The target is a DUF1694 domain-containing protein from Bacillaceae.

Target sequence: MAGNKVEDYLIKGIYGEKQIKIEERNIFLGTIRERVEIALTTSQVMANSIYPLVEKSINVKNVTLLLNGTLPYHSISKYILMAKKKNIQFSLVNNLPVPTPIGLVVTHNSAVDKNEIFIKDDLYNSTNF

Starting nanobody sequence: QVQLQESGGGLVQPGGSLRLSCAASGFTFRTAFVSWVRQAPGEGREWVSSISGGDGLTYYADSVKGRFTIARDNVKNTLYLLMDSLKSDDTAVYYCARLDLGSYPPSWSWGQGTQVTVSS

This is the structural model for those sequences.
Amino acid sequence: MAGNKVEDYLIKGIYGEKQIKIEERNIFLGTIRERVEIALTTSQVMANSIYPLVEKSINVKNVTLLLNGTLPYHSISKYILMAKKKNIQFSLVNNLPVPTPIGLVVTHNSAVDKNEIFIKDDLYNSTNF
Amino acid sequence: QVQLQESGGGLVQPGGSLRLSCAASGFTFRTAFVSWVRQAPGEGREWVSSISGGDGLTYYADSVKGRFTIARDNVKNTLYLLMDSLKSDDTAVYYCARLDLGSYPPSWSWGQGTQVTVSS
Repeated sequence: MAGNKVEDYLIKGIYGEKQIKIEERNIFLGTIRERVEIALTTSQVMANSIYPLVEKSINVKNVTLLLNGTLPYHSISKYILMAKKKNIQFSLVNNLPVPTPIGLVVTHNSAVDKNEIFIKDDLYNSTNF
Repeated sequence: QVQLQESGGGLVQPGGSLRLSCAASGFTFRTAFVSWVRQAPGEGREWVSSISGGDGLTYYADSVKGRFTIARDNVKNTLYLLMDSLKSDDTAVYYCARLDLGSYPPSWSWGQGTQVTVSS
């Protein structure tokens, strides 16, 4: 896993369309909201068990698993093993300019615009209004 | 609706200490991802520190590590920033912020800010 320097990220942003959605990319571990199949918060990733809906979601073709590299390795290792068993690409994302509450994202290469991408259990950080 | 109200700012000498508070309502505070962000005169906003609700993880910008401590009180629904060894570079309006992951796209809610001035 190669960590990208901030300078490299800025240079690519100047010359590419990724600059357009920088806040979303900082939140979603490098991808944008429209491409997200499912996401977990850091609290959900740190739970003892793999979320079954995440395991189900990686059966979709052309998805990548993005993992928040700032989390303790023992919390993310179960998802890395899952990705390896299913032969899907994964990436540990470090060096974001600001922290994010997102711990894991299953992302497509193109827009899918799913309305529901979170599992809204007790560990999920959302309002109920 | 989400409401965030900062307090505790003031004028302090270099090397001094302050405690900022942020009273929160309108969302489930104990599991929220909440942050302190500051804005110095004539500059953009600078992220300072964050705390995750469920896992208890804390995060600090390099510029404040070792000097600032973020904390939350889930009984009082209050976020704190304990600032020690203050420098003139810390002069800014400090905002409390909460990320709403449920919006499409996700969005930040901000308080009105509290002024911290470190006079040299």

All structures and binding outcomes here come from computed predictions of each variant's interface, not from measurements.

## Variant 1: T28Q

The first change, T28Q, lengthens a CDR1 residue that has no stable contact with the target (numbering is sequential along each chain). When you put T28Q into the binder, predicted affinity holds. The binder repositions, but glutamine also finds no lasting partner, and the starting design remains the parent sequence.

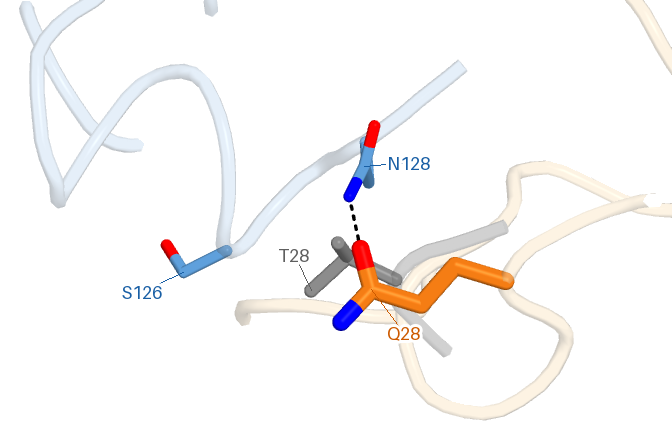
T28Q is shown with the old side chain in gray, the new one in orange, and target S126 and N128 in blue. Only one of the repeated predictions is pictured each time, with dashes for its possible hydrogen bonds; the text goes by what most predictions agree on, which may be fewer bonds.

## Variant 2: D55N

D55N removes the charge from a CDR2 aspartate that hydrogen-bonds to target T42 and S43 and rests against M46. In the model, the change appears to have little effect on binding. Asparagine only grazes T42 and S43, so the accompanying shift of the binder may compensate for the lost bonds. D55 stays.

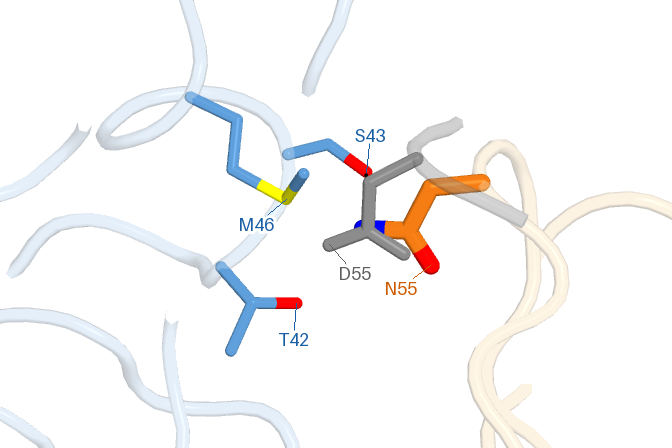
D55N is shown with target T42, S43 and M46.

## Variant 3: T31Q

T31Q extends a CDR1 residue that lies against target N125. This form is predicted to perform on a par with the parent sequence. In an altered pose, Q31 keeps that contact and hydrogen-bonds to the target backbone at N125 and N128. These bonds may merely repay the cost of displacing water, and the change is not kept.

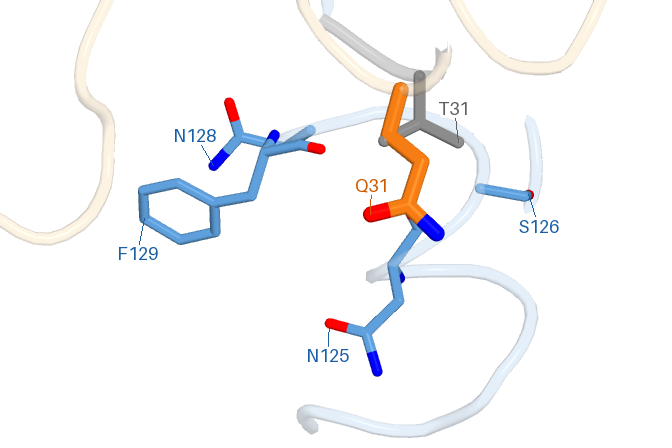
T31Q is shown with target N125, S126, N128 and F129, with the old binder overlaid on the new pose.

## Variant 4: Y104K

Y104K replaces a CDR3 tyrosine that leans on target R33 and hydrogen-bonds to target D113. In the modelled complex, the variant binds more favorably than the parent sequence. K104 still lies against R33, despite their like charges, and now bonds to target N115. Its flexible chain may reach a polar partner more easily than the rigid ring does. Y104K is carried forward.

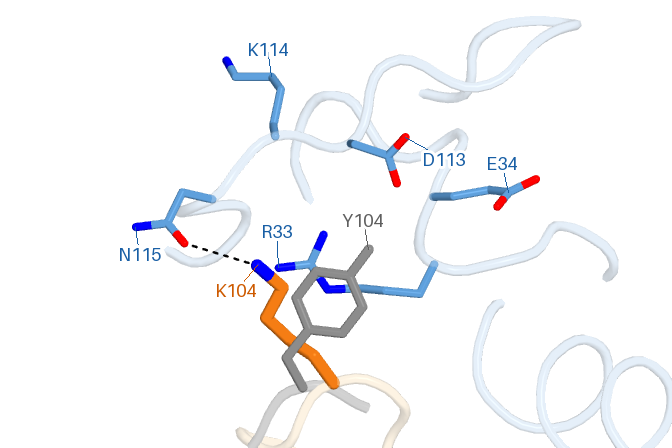
Y104K is shown with target R33, E34, D113, K114 and N115.

## Variant 5: G54H

G54H adds a ring to a CDR2 glycine that only brushes target S43 and S126. The predicted call is that it does essentially nothing to binding. The binder moves, and H54 meets target L123 and bonds to the backbone of D122. These contacts do not explain the lack of gain. G54 stays.

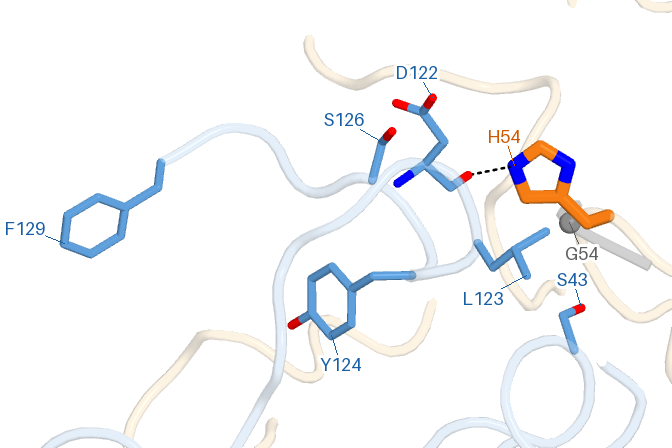
G54H is shown with target S43, D122, L123, Y124, S126 and F129.

## Variant 6: S103P

S103P puts proline at a CDR3 position with no persistent target contact. The prediction reads as a gain in affinity. Proline has no regular partner either, but the binder resettles so that its S52 bonds to target T42 and its D55 rests against target M46. Proline restricts the backbone and may hold the loop in a shape that seats the whole binder better. S103P joins Y104K in the parent sequence.

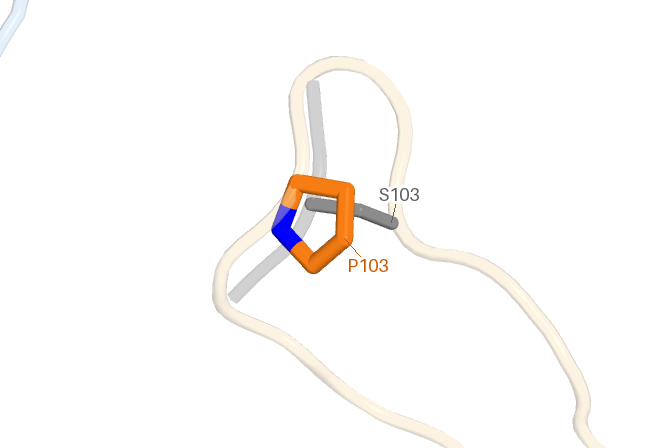
S103P is shown with no target residue near enough to draw.

## Variant 7: Y59N

Y59N shrinks a CDR2 tyrosine that sits against target P99. When you put Y59N into the binder, predicted affinity falls. Asparagine still reaches P99, but the binder shifts and its S52 loses the bond to target T42. Aromatic rings pair well with proline, and a small amide probably offers a poorer surface. Y59 stays.

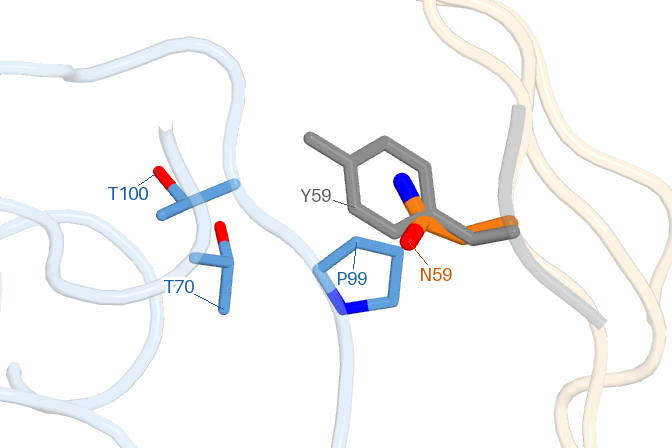
Y59N is shown with target T70, P99 and T100.

## Variant 8: S52T

S52T adds a methyl group to the CDR2 serine that hydrogen-bonds to target T42. In the model, it appears to improve binding greatly. T52 itself only grazes T42, but backbone hydrogen bonds form elsewhere: binder G53 with target S43, and binder G26 and T28 with F129 and T127 in the target's C-terminal tail. The branched side chain probably acts indirectly, by adjusting how the loops sit. S52T is carried forward.

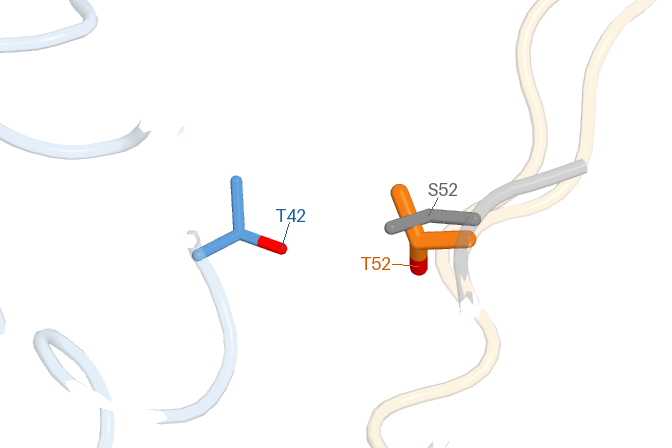
S52T is shown with target T42.

## Variant 9: G26D

G26D replaces the CDR1 glycine whose backbone pairs with that of target F129. This form is predicted to perform worse than the parent sequence. D26 makes no lasting contact, and binder T28 loses its hold on target S126 and T127. Binder T31 now rests against both but gives up its bond to S126. Glycine may permit a backbone shape that aspartate disfavors, so G26 stays.

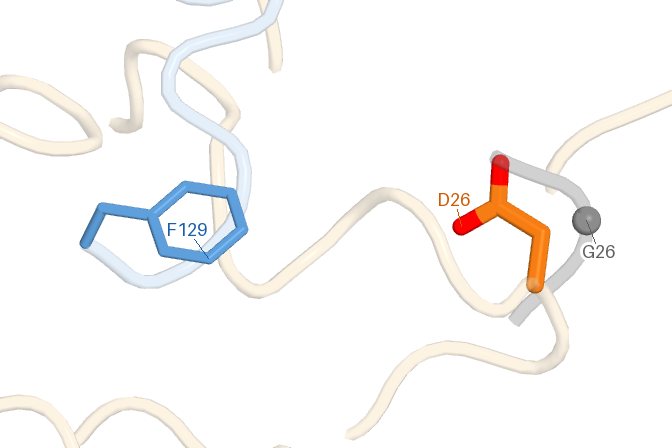
G26D is shown with target F129.

## Variant 10: P106M

P106M alters a CDR3 proline nestled against target I27 and F28. In the modelled complex, the variant binds far less favorably than the parent sequence. Methionine keeps I27 but trades F28 for target E23 and E24. Binder D100 and K104 lose their bonds to target N128 and N115, suggesting that proline's rigidity organizes the loop. P106 stays.

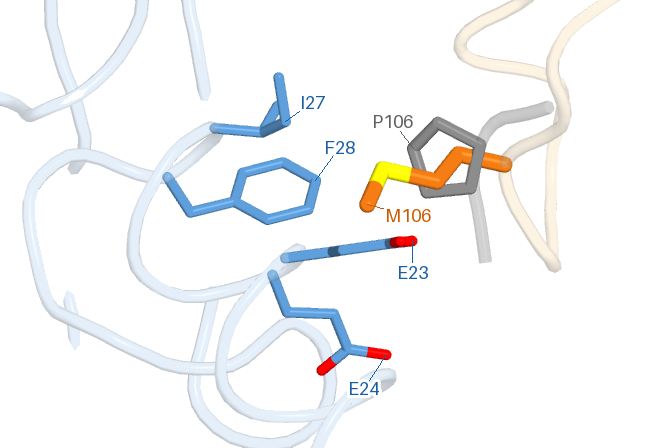
P106M is shown with target E23, E24, I27 and F28.

## Variant 11: D100R

D100R reverses the charge of a CDR3 residue that hydrogen-bonds to target N128. The predicted call is sharply reduced binding. Arginine finds no stable partner, and binder G26 and T28 lose their backbone bonds to the target's tail. The short acidic side chain probably helps hold the tail where CDR1 can pair with it. D100 stays.

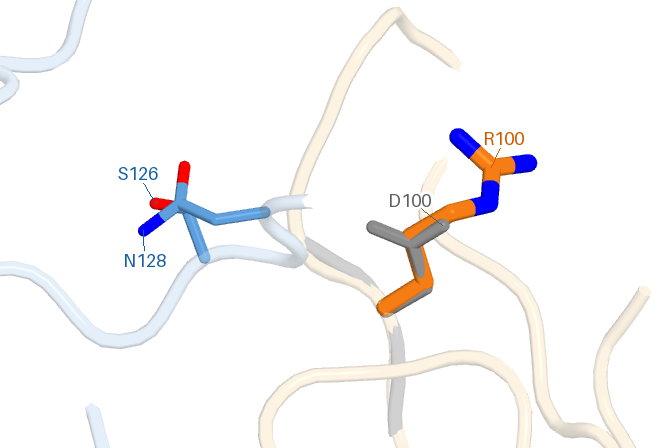
D100R is shown with target S126 and N128.

## Variant 12: D55G

D55G removes the CDR2 side chain that now hydrogen-bonds to target T42 and S43 and lies against M46. The prediction reads as a large loss in affinity. The binder moves, G55 only skims target F129, and CDR1's backbone pairing with the tail breaks. Since asparagine is tolerated here in the starting design, having a polar side chain may matter more than its charge, although the two parent sequences differ. D55 stays.

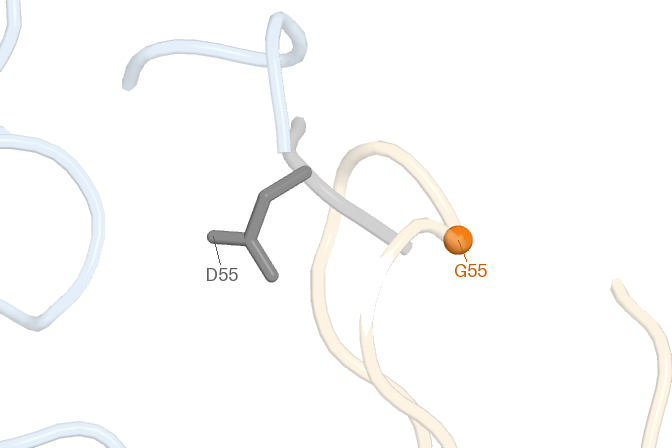
D55G is shown with the old binder overlaid on the new pose and no target residue near enough to draw.

## Variant 13: F27Y

F27Y adds a hydroxyl to a CDR1 ring in light contact with target S126 through F129. When you put F27Y into the binder, predicted affinity falls steeply. The binder reorients, Y27 brushes only F129, and neighboring G26 and T28 lose their bonds to the tail. The phenylalanine may support CDR1 from within, where a hydroxyl fits poorly. F27 stays.

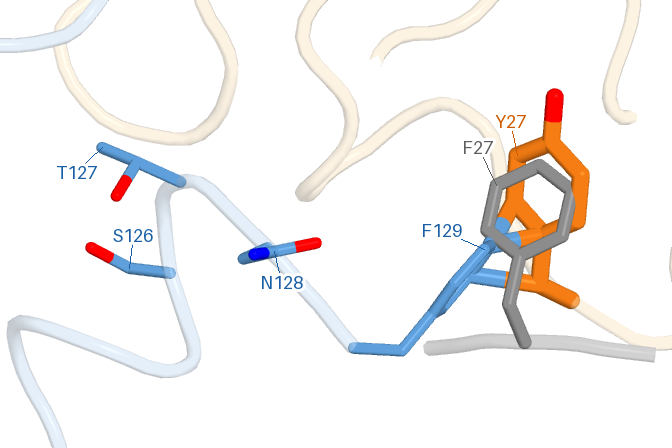
F27Y is shown with target S126, T127, N128 and F129.

## Variant 14: G53R

G53R places a long, charged side chain on the CDR2 glycine whose backbone bonds to target S43. In the model, it appears to impair binding severely. R53 bonds to the backbone of target Y124 and lies along N125 to T127, but the binder shifts and its G26 and T28 release the tail. Arginine's bulk probably disrupts an arrangement worth more than its new contacts. G53 stays.

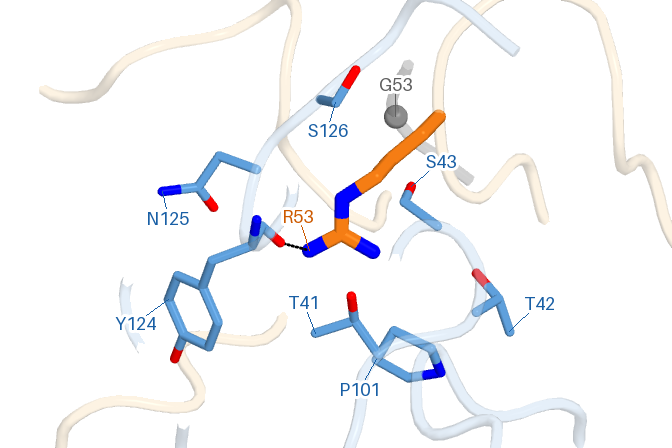
G53R is shown with target T41 to S43, P101 and Y124 to S126, with the old binder overlaid on the new pose.

## Variant 15: L101F

L101F enlarges a CDR3 leucine seated among target P101, I102, F118 and N125. This form is predicted to perform far worse than the parent sequence. The ring keeps those neighbors and adds target T41 and Y124. However, binder R98 loses its bond to the backbone of target S126, and binder D55 and L57 lose their close fit with target T42 and M46. The ring probably overfills the site and wedges nearby surfaces apart. L101 stays.

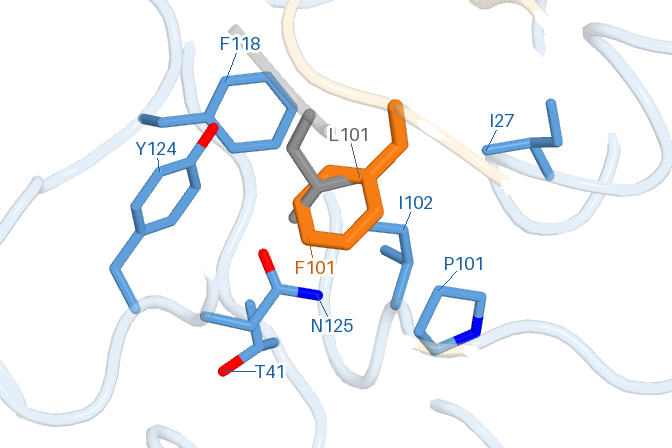
L101F is shown with target I27, T41, P101, I102, F118, Y124 and N125.

## What the predictions favor

The best design is S52T/S103P/Y104K, which has a confidently modelled interface and is predicted to bind far better than the starting nanobody.

Final sequence: QVQLQESGGGLVQPGGSLRLSCAASGFTFRTAFVSWVRQAPGEGREWVSSITGGDGLTYYADSVKGRFTIARDNVKNTLYLLMDSLKSDDTAVYYCARLDLGPKPPSWSWGQGTQVTVSS

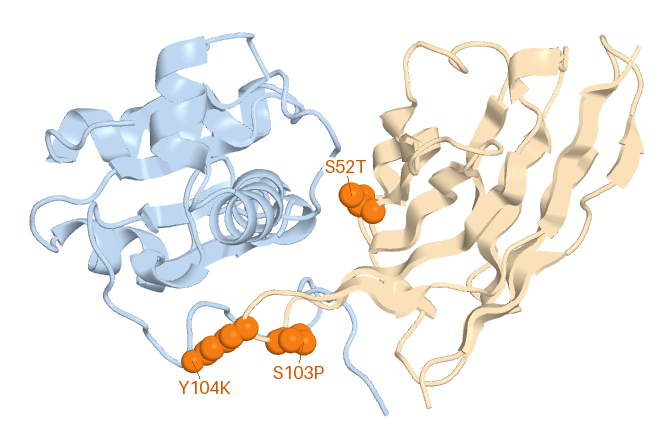
The final complex shows the target in pale blue, the binder in pale orange, and the changed side chains as orange spheres.

The predictions favor a binder that holds the target's tail, N125 to F129, with hydrogen bonds. Binder G26 and T28 pair with its backbone, while T31, R98 and D100 add polar contacts. Glycine at 26, phenylalanine at 27 and aspartate at 100 each outperform the alternative tried. In CDR2, the favored arrangement is threonine at 52, glycine at 53 and a short polar side chain at 55, facing target T42 and S43.

The target's nonpolar surfaces appear to reward fit over bulk. Binder aromatics F33, W47 and Y59 gather around target P99, leucine at binder position 101 fits against target P101, I102 and F118, and binder P106 covers target I27 and F28. Within CDR3, the predictions also prefer proline at 103 and lysine at 104, which reaches target N115.

They disfavor added bulk at binder positions 53 and 101, a charge reversal at 100, removal of the side chain at 55, and loss of the ring at 59 or 106. New contacts at a changed residue are a poor guide by themselves: the largest predicted gain comes from a residue that hardly meets the target, and every predicted loss comes with contacts broken elsewhere.